# A helical minibinder against a phage gp6-like connector

The target was a phage gp6-like head-tail connector protein from an unclassified Sulfitobacter. Its site was a largely hydrophobic helical surface with adjoining loops and charged edges, faced by the two helices of a 70-residue minibinder. Nothing here was measured: structures and outcomes alike were computed.

Target sequence: MEIMDEIAPAVTVEDFLAATHMPEGDAADRFAIEMALSAAEAMVTTATGRPLSERLCRFELPAGWATWSVPVLPVSSVEMVEAQNILGAWVELGAVAVLRDAYSAPVVELVPVTASRLRITVKAGYAENPLPQLRQAVILLAKEWFEAGIAVEDQGKLELSFGALRLIKQVRYRPAAQFGWVG

Starting binder: DDDDDEELLEEIREAFKEFRELFKRFKRFRRGSSGSDDSDDRYRRFRRQARPLMRKLERLYLRFIRRDDD

Predicted structure:
């Protein structure tokens, strides 16, 4: 998955400080928190398949599938389908895709094309009101990563990310297996 | 798999220690210089050094979360 546009953070430093009740800190603290939040959002997005805000996501896949289970949800639209020609260039295809089950288990139905590979761009992620577990997981991870050392107490070795892990597993999207049928 | 979990947790702990030491140097170095333009270079240097550690933590956490996947 390649994200095609620049994305505003789903959790700001101000949101983080309010939620964790941490001291505001100096400019260096805020910069490090910002970095931790960015990394935590990327990880939660990848782990759950649920982008916290809308973005254009591009996927490269082999040709020959009649349906493609999109590995992210929700998907509001299929923006572009491209086929790789014999010269290796990407050529946009016309109306070859139908999106189904956009908010539950997004599937793109494809007409057969003669190509080695396809590239599909979708608009994916929550336009508003992402699942609360997503924002909370980002906050918990960023706090753990910023506070470096609190989360690595030797007492249990298991306290690391328990809250964030639970939230992620609670809401993970697991797309259906892919199948290509010809005939 | 218990040994793999222990090794993964150890890698995460080491990455945290590296980030913490980098951050301590970042904060201490600011006080030692009151030059205005040096501030931008200090932040760029910290970002350049911290980014690989953040990406490493990201990868290690994903491995940890997915270890129960079959």

## The second helix and its flanks

Round 1 made R66->F in the binder, replacing an arginine hydrogen-bonded to the backbone of target T46. Predicted binding was essentially unchanged, and the substitution was dropped. The ring met target A47 and R172, perhaps offsetting the lost hydrogen bond and nearby salt bridges.

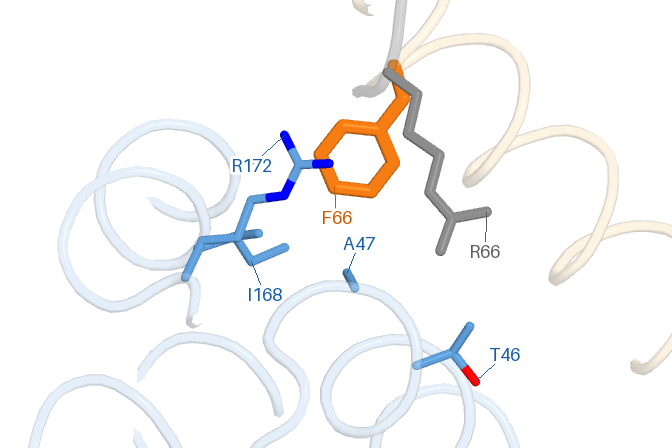
R66->F near target T46, A47 and R172, with the old side chain gray, the new one orange and target residues blue. Each close-up shows one of several predicted models, with close polar atoms joined by dashes; the discussion ignores those that don't recur across predictions.

Round 2 combined L9->Q, Y61->W and I65->M. L9 had grazed target L160, and I65 had touched M43, L165 and I168. Y61 had nestled among target M43, L141, W145 and L160, hydrogen-bonding to E144 and W145. The calculation strongly disfavored the variant and found no reliable placement for it. Tryptophan may have fitted the tyrosine's niche poorly, though no substitution was isolated.

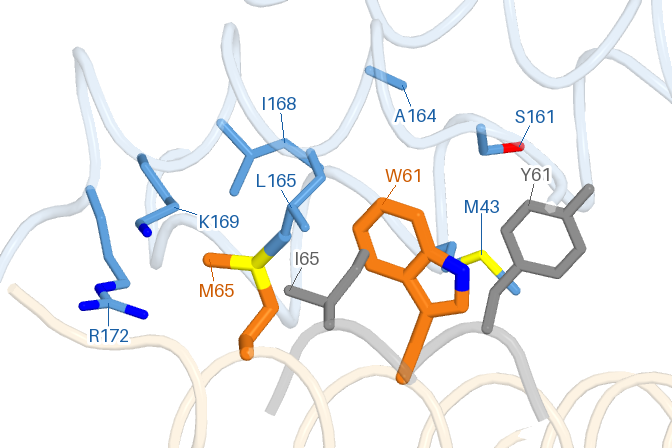
Y61->W and I65->M near target M43, L165 and I168.

Round 3 tried Y43->F, R47->K and M54->Q. Y43 and R47 had leaned on target F31, Y43 also hydrogen-bonding to the A28 backbone, while M54 had touched A39. The variant was predicted to bind far more weakly, with an uncertain pose. A polar amide against a nonpolar surface at binder position 54 was one possible cause.

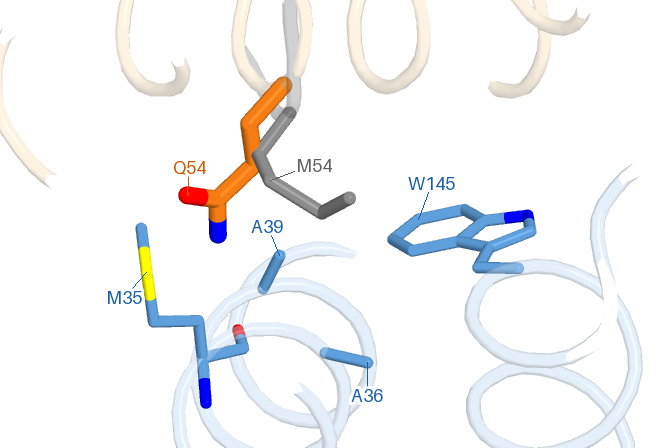
M54->Q, laid onto the earlier pose, near target M35, A36, A39 and W145.

Round 4 brought K27->S, R30->K and Y61->F. K27 had touched target A28 and paired with D26 and D29, R30 had paired with D26, and Y61 had occupied its niche beside W145. The modelled interaction got much weaker, leaving no trustworthy complex. Phenylalanine lacks tyrosine's hydrogen-bonding hydroxyl, but lost salt bridges could also have contributed.

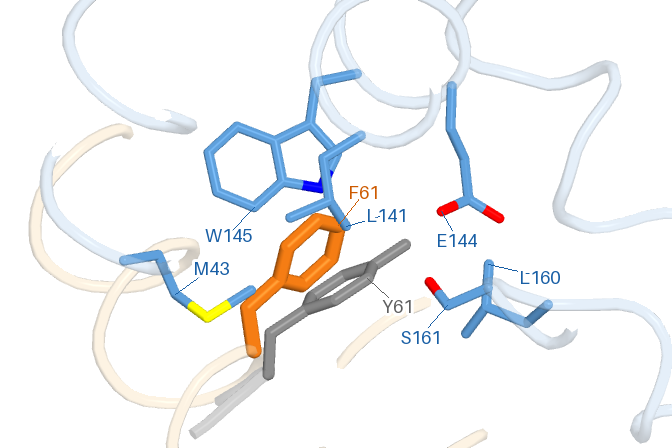
Y61->F, laid onto the earlier pose, near target L141, E144 and W145.

## The patches around target M43 and F31

Round 5 introduced F23->I, E58->A and I65->F. F23 had contacted target A28 and A32, E58 had lain against M43, and I65 had touched M43, L165 and I168. This variant was predicted to bind more tightly and became the best design so far. I23 reached target A32 and G149, A58 and F65 kept their predecessors' partners, and binder R47 gained a salt bridge to E34. Removing a charge from beside methionine and filling the neighboring patch more fully could both have helped.

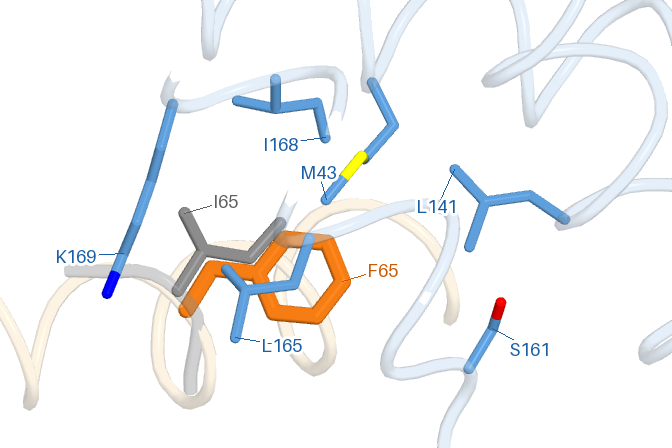
I65->F near target M43, L165 and I168.

Round 6 applied Y43->W, L57->R and F65->L to that design. Y43 had touched target F31 and hydrogen-bonded to E34, L57 had rested on W145, and F65 had covered M43, L165 and I168. The calculation heavily disfavored the combination and could not place it with confidence. Burying arginine's charge at binder position 57 was a plausible but unproven culprit.

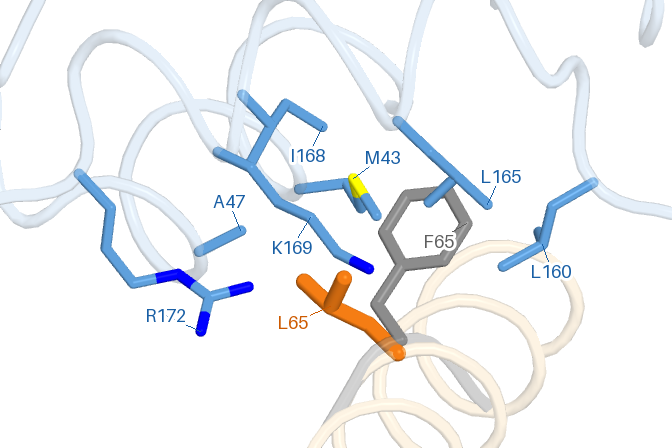
F65->L near target M43, L165 and I168.

Round 7 tested R47->N alone, removing an arginine that had paired with target E34 and touched M35. Predicted binding became far weaker. N47 still met M35, but the salt bridge vanished, as did binder L9's contact with L158. Asparagine may have been too short and polar here, though the contacts hardly explained so large a drop.

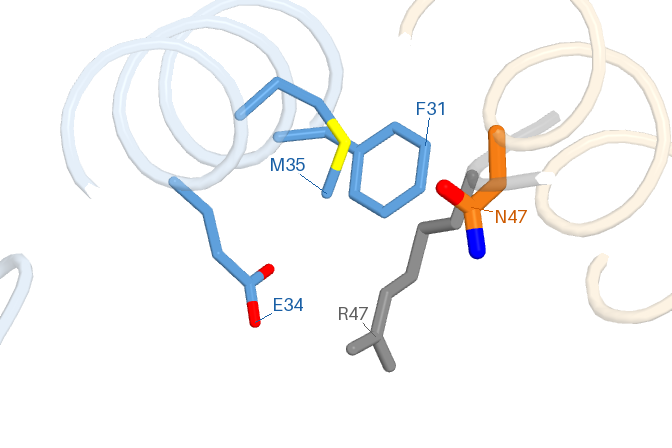
R47->N near target F31, E34 and M35.

## Around target W145 and M35

Round 8 made F19->W, where the phenylalanine had sat against target A32, M35 and G149. The modelled interaction got stronger, making this the best design so far. Tryptophan kept those contacts and added a hydrogen bond to the backbone of target W145. Its indole NH probably explained the gain, supplying a donor without sacrificing aromatic packing.

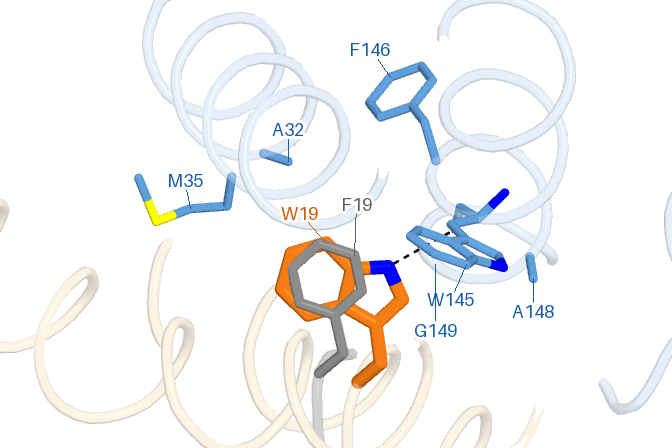
F19->W near target A32, M35, W145 and G149.

In round 9, R48->A removed a side chain with no lasting target contact. The calculation was indifferent, and R48 stayed. Alanine made no contact either, as expected outside the interface.

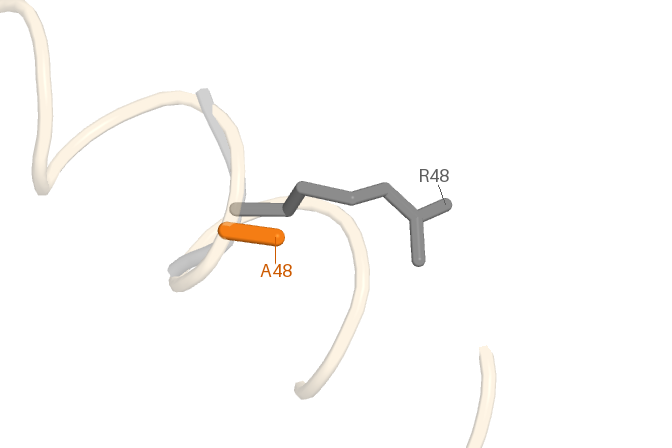
R48->A, with no target residue close enough to draw.

Round 10 joined F16->Y, R47->E and F65->M. F16 had touched target W145 and A148, R47 had engaged E34 and M35, and F65 had contacted M43, L141, L165 and I168. Predicted binding held level, and none was kept. Y16 added a hydrogen bond to target E144, E47 lay against F31 and M35, and M65 reached A47 but left M43 and L141. Gains and losses may have cancelled, and the E34 salt bridge appeared dispensable here.

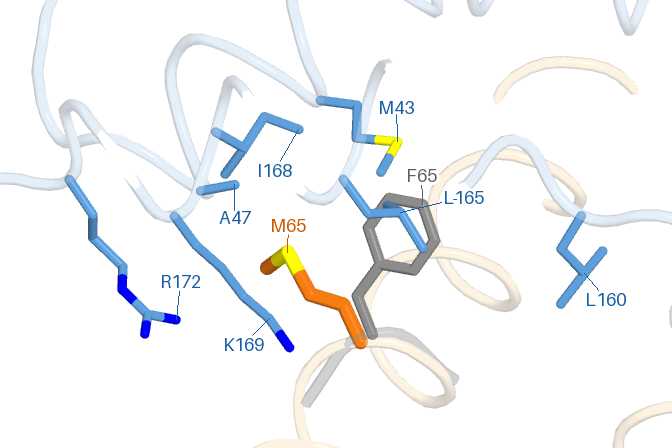
F65->M near target M43, A47, L165 and I168.

## The rims of the interface

Round 11 comprised L8->I, Y43->F and D69->N. L8 had lacked any persistent contact, Y43 had touched target F31, and D69 had paired with R172. The modelled interaction was about as strong as before, so the design stood. I8 stayed clear, F43 retained target F31, and N69 hydrogen-bonded to K169. Neither the hydroxyl nor the terminal charge seemed essential.

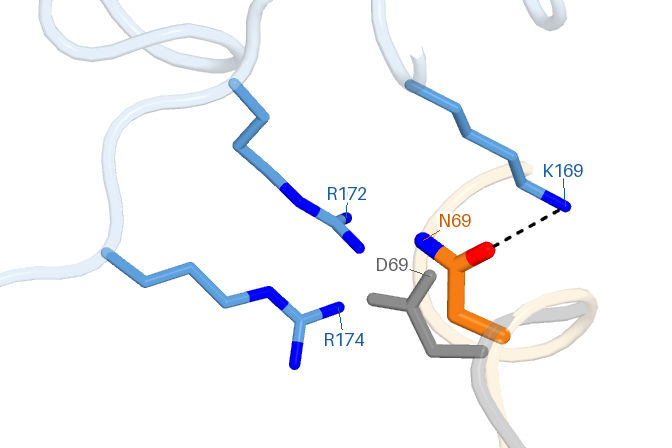
D69->N near target K169, R172 and R174.

Round 12 tried R30->V, R47->Y and F65->L. R30 had brushed target A27, R47 had engaged E34 and M35, and F65 had covered the patch from M43 to I168. The calculation showed no clear preference, and the set was dropped. V30 settled against target A27, Y47 against F31 and M35, and L65 against L165 and K169. Leucine's acceptability here suggested that round 6 had suffered mainly from its other substitutions.

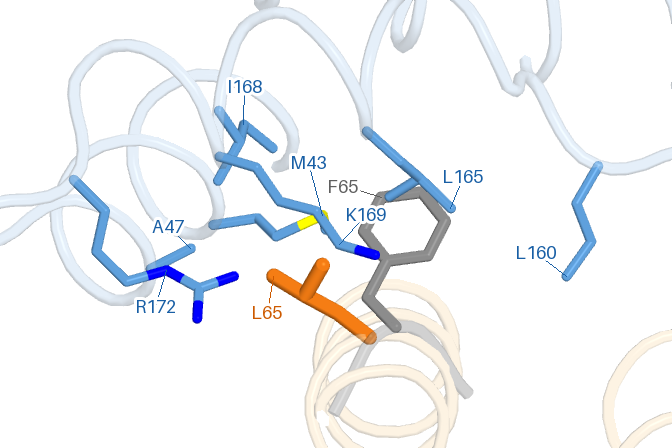
F65->L near target L165, I168 and K169.

Round 13 made F26->Y, altering a ring that had rested on target A28 and F31. Predicted binding scarcely moved, and F26 remained. Tyrosine kept the same contacts, its hydroxyl apparently finding no target partner.

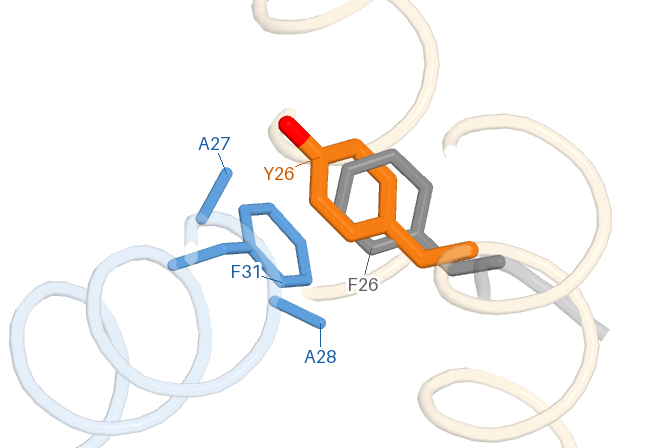
F26->Y near target A27, A28 and F31.

## Target A148 and the helix bearing M43

Round 14 combined F16->L, A58->S and D69->Q. F16 had touched target W145 and A148, A58 had skimmed A39, M43 and W145, and D69 had paired with R172. The modelled interaction was comparable, and nothing was retained. L16 kept only target A148, S58 hydrogen-bonded to the A39 backbone, and Q69 lay against R172. The new bond may have balanced reduced packing.

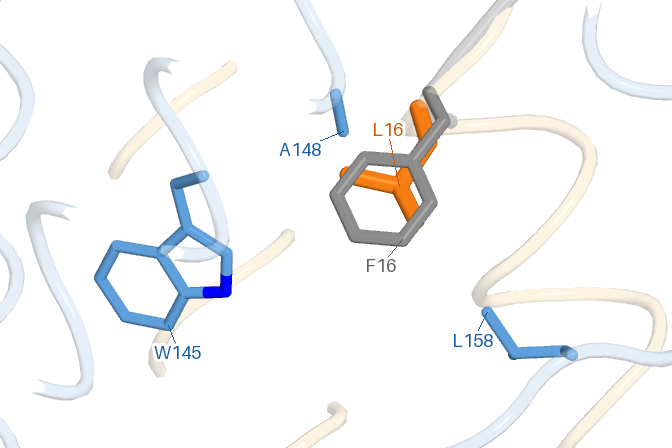
F16->L near target W145, A148 and L158.

Round 15 brought F16->Y, R51->E and L62->V. F16 had rested on target W145 and A148, R51 had grazed M35, and L62 had contacted M43, T46 and A47. The calculation favored the variant, and all three substitutions were kept. Y16 added a hydrogen bond to target E144 and contact with L158, E51 made no lasting contact, and V62 retained M43 and T46. The hydroxyl was an appealing explanation, but the same bond had brought no net gain in round 10, so the credit could not be assigned.

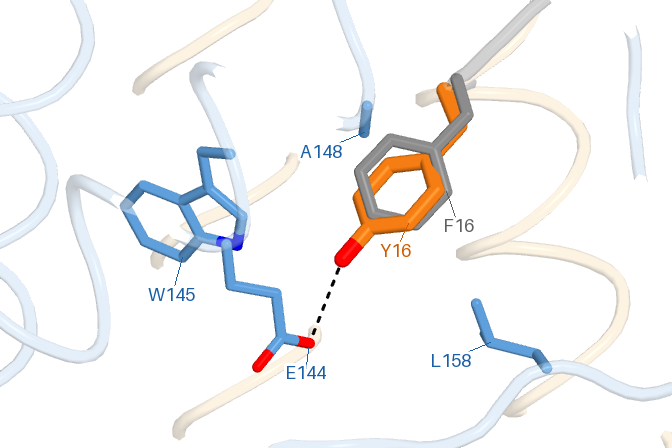
F16->Y near target E144, W145, A148 and L158.

## The interface as a whole

The round 15 design was the best overall, with a confidently modelled interface and much tighter predicted binding than the start. It carried F16->Y, F19->W, F23->I, R51->E, E58->A, L62->V and I65->F.

Final binder: DDDDDEELLEEIREAYKEWRELIKRFKRFRRGSSGSDDSDDRYRRFRRQAEPLMRKLARLYVRFFRRDDD

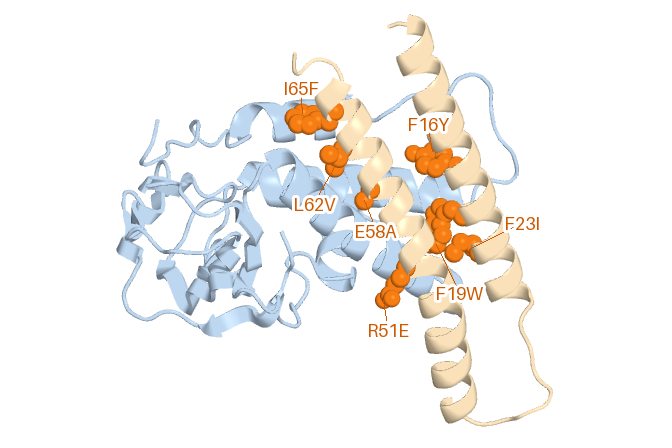
The final complex, target pale blue and binder pale orange, with side chains that differ from the start as orange spheres.

The predictions favored a hydrophobic face with well-placed hydrogen bonds around target W145. Binder W19, bonding to that residue's backbone, was the one gain traced to a single substitution. Y16 and Y61 both reached target E144, and M54 and L57 supplied nonpolar packing against W145.

Toward the edges, the favored design put binder I23 and rings at 26, 43 and 46 against target F31, and small A58 and V62 against M43. Position 65 accepted phenylalanine, methionine or leucine beside target L165, while 48 and 69 appeared forgiving.

The predictions argued most directly against asparagine at binder position 47, where the longer arginine, glutamate and tyrosine were tolerated. Replacing Y61, or putting polar or charged side chains at 54 and 57, also looked best avoided, although those changes were only tried in combination.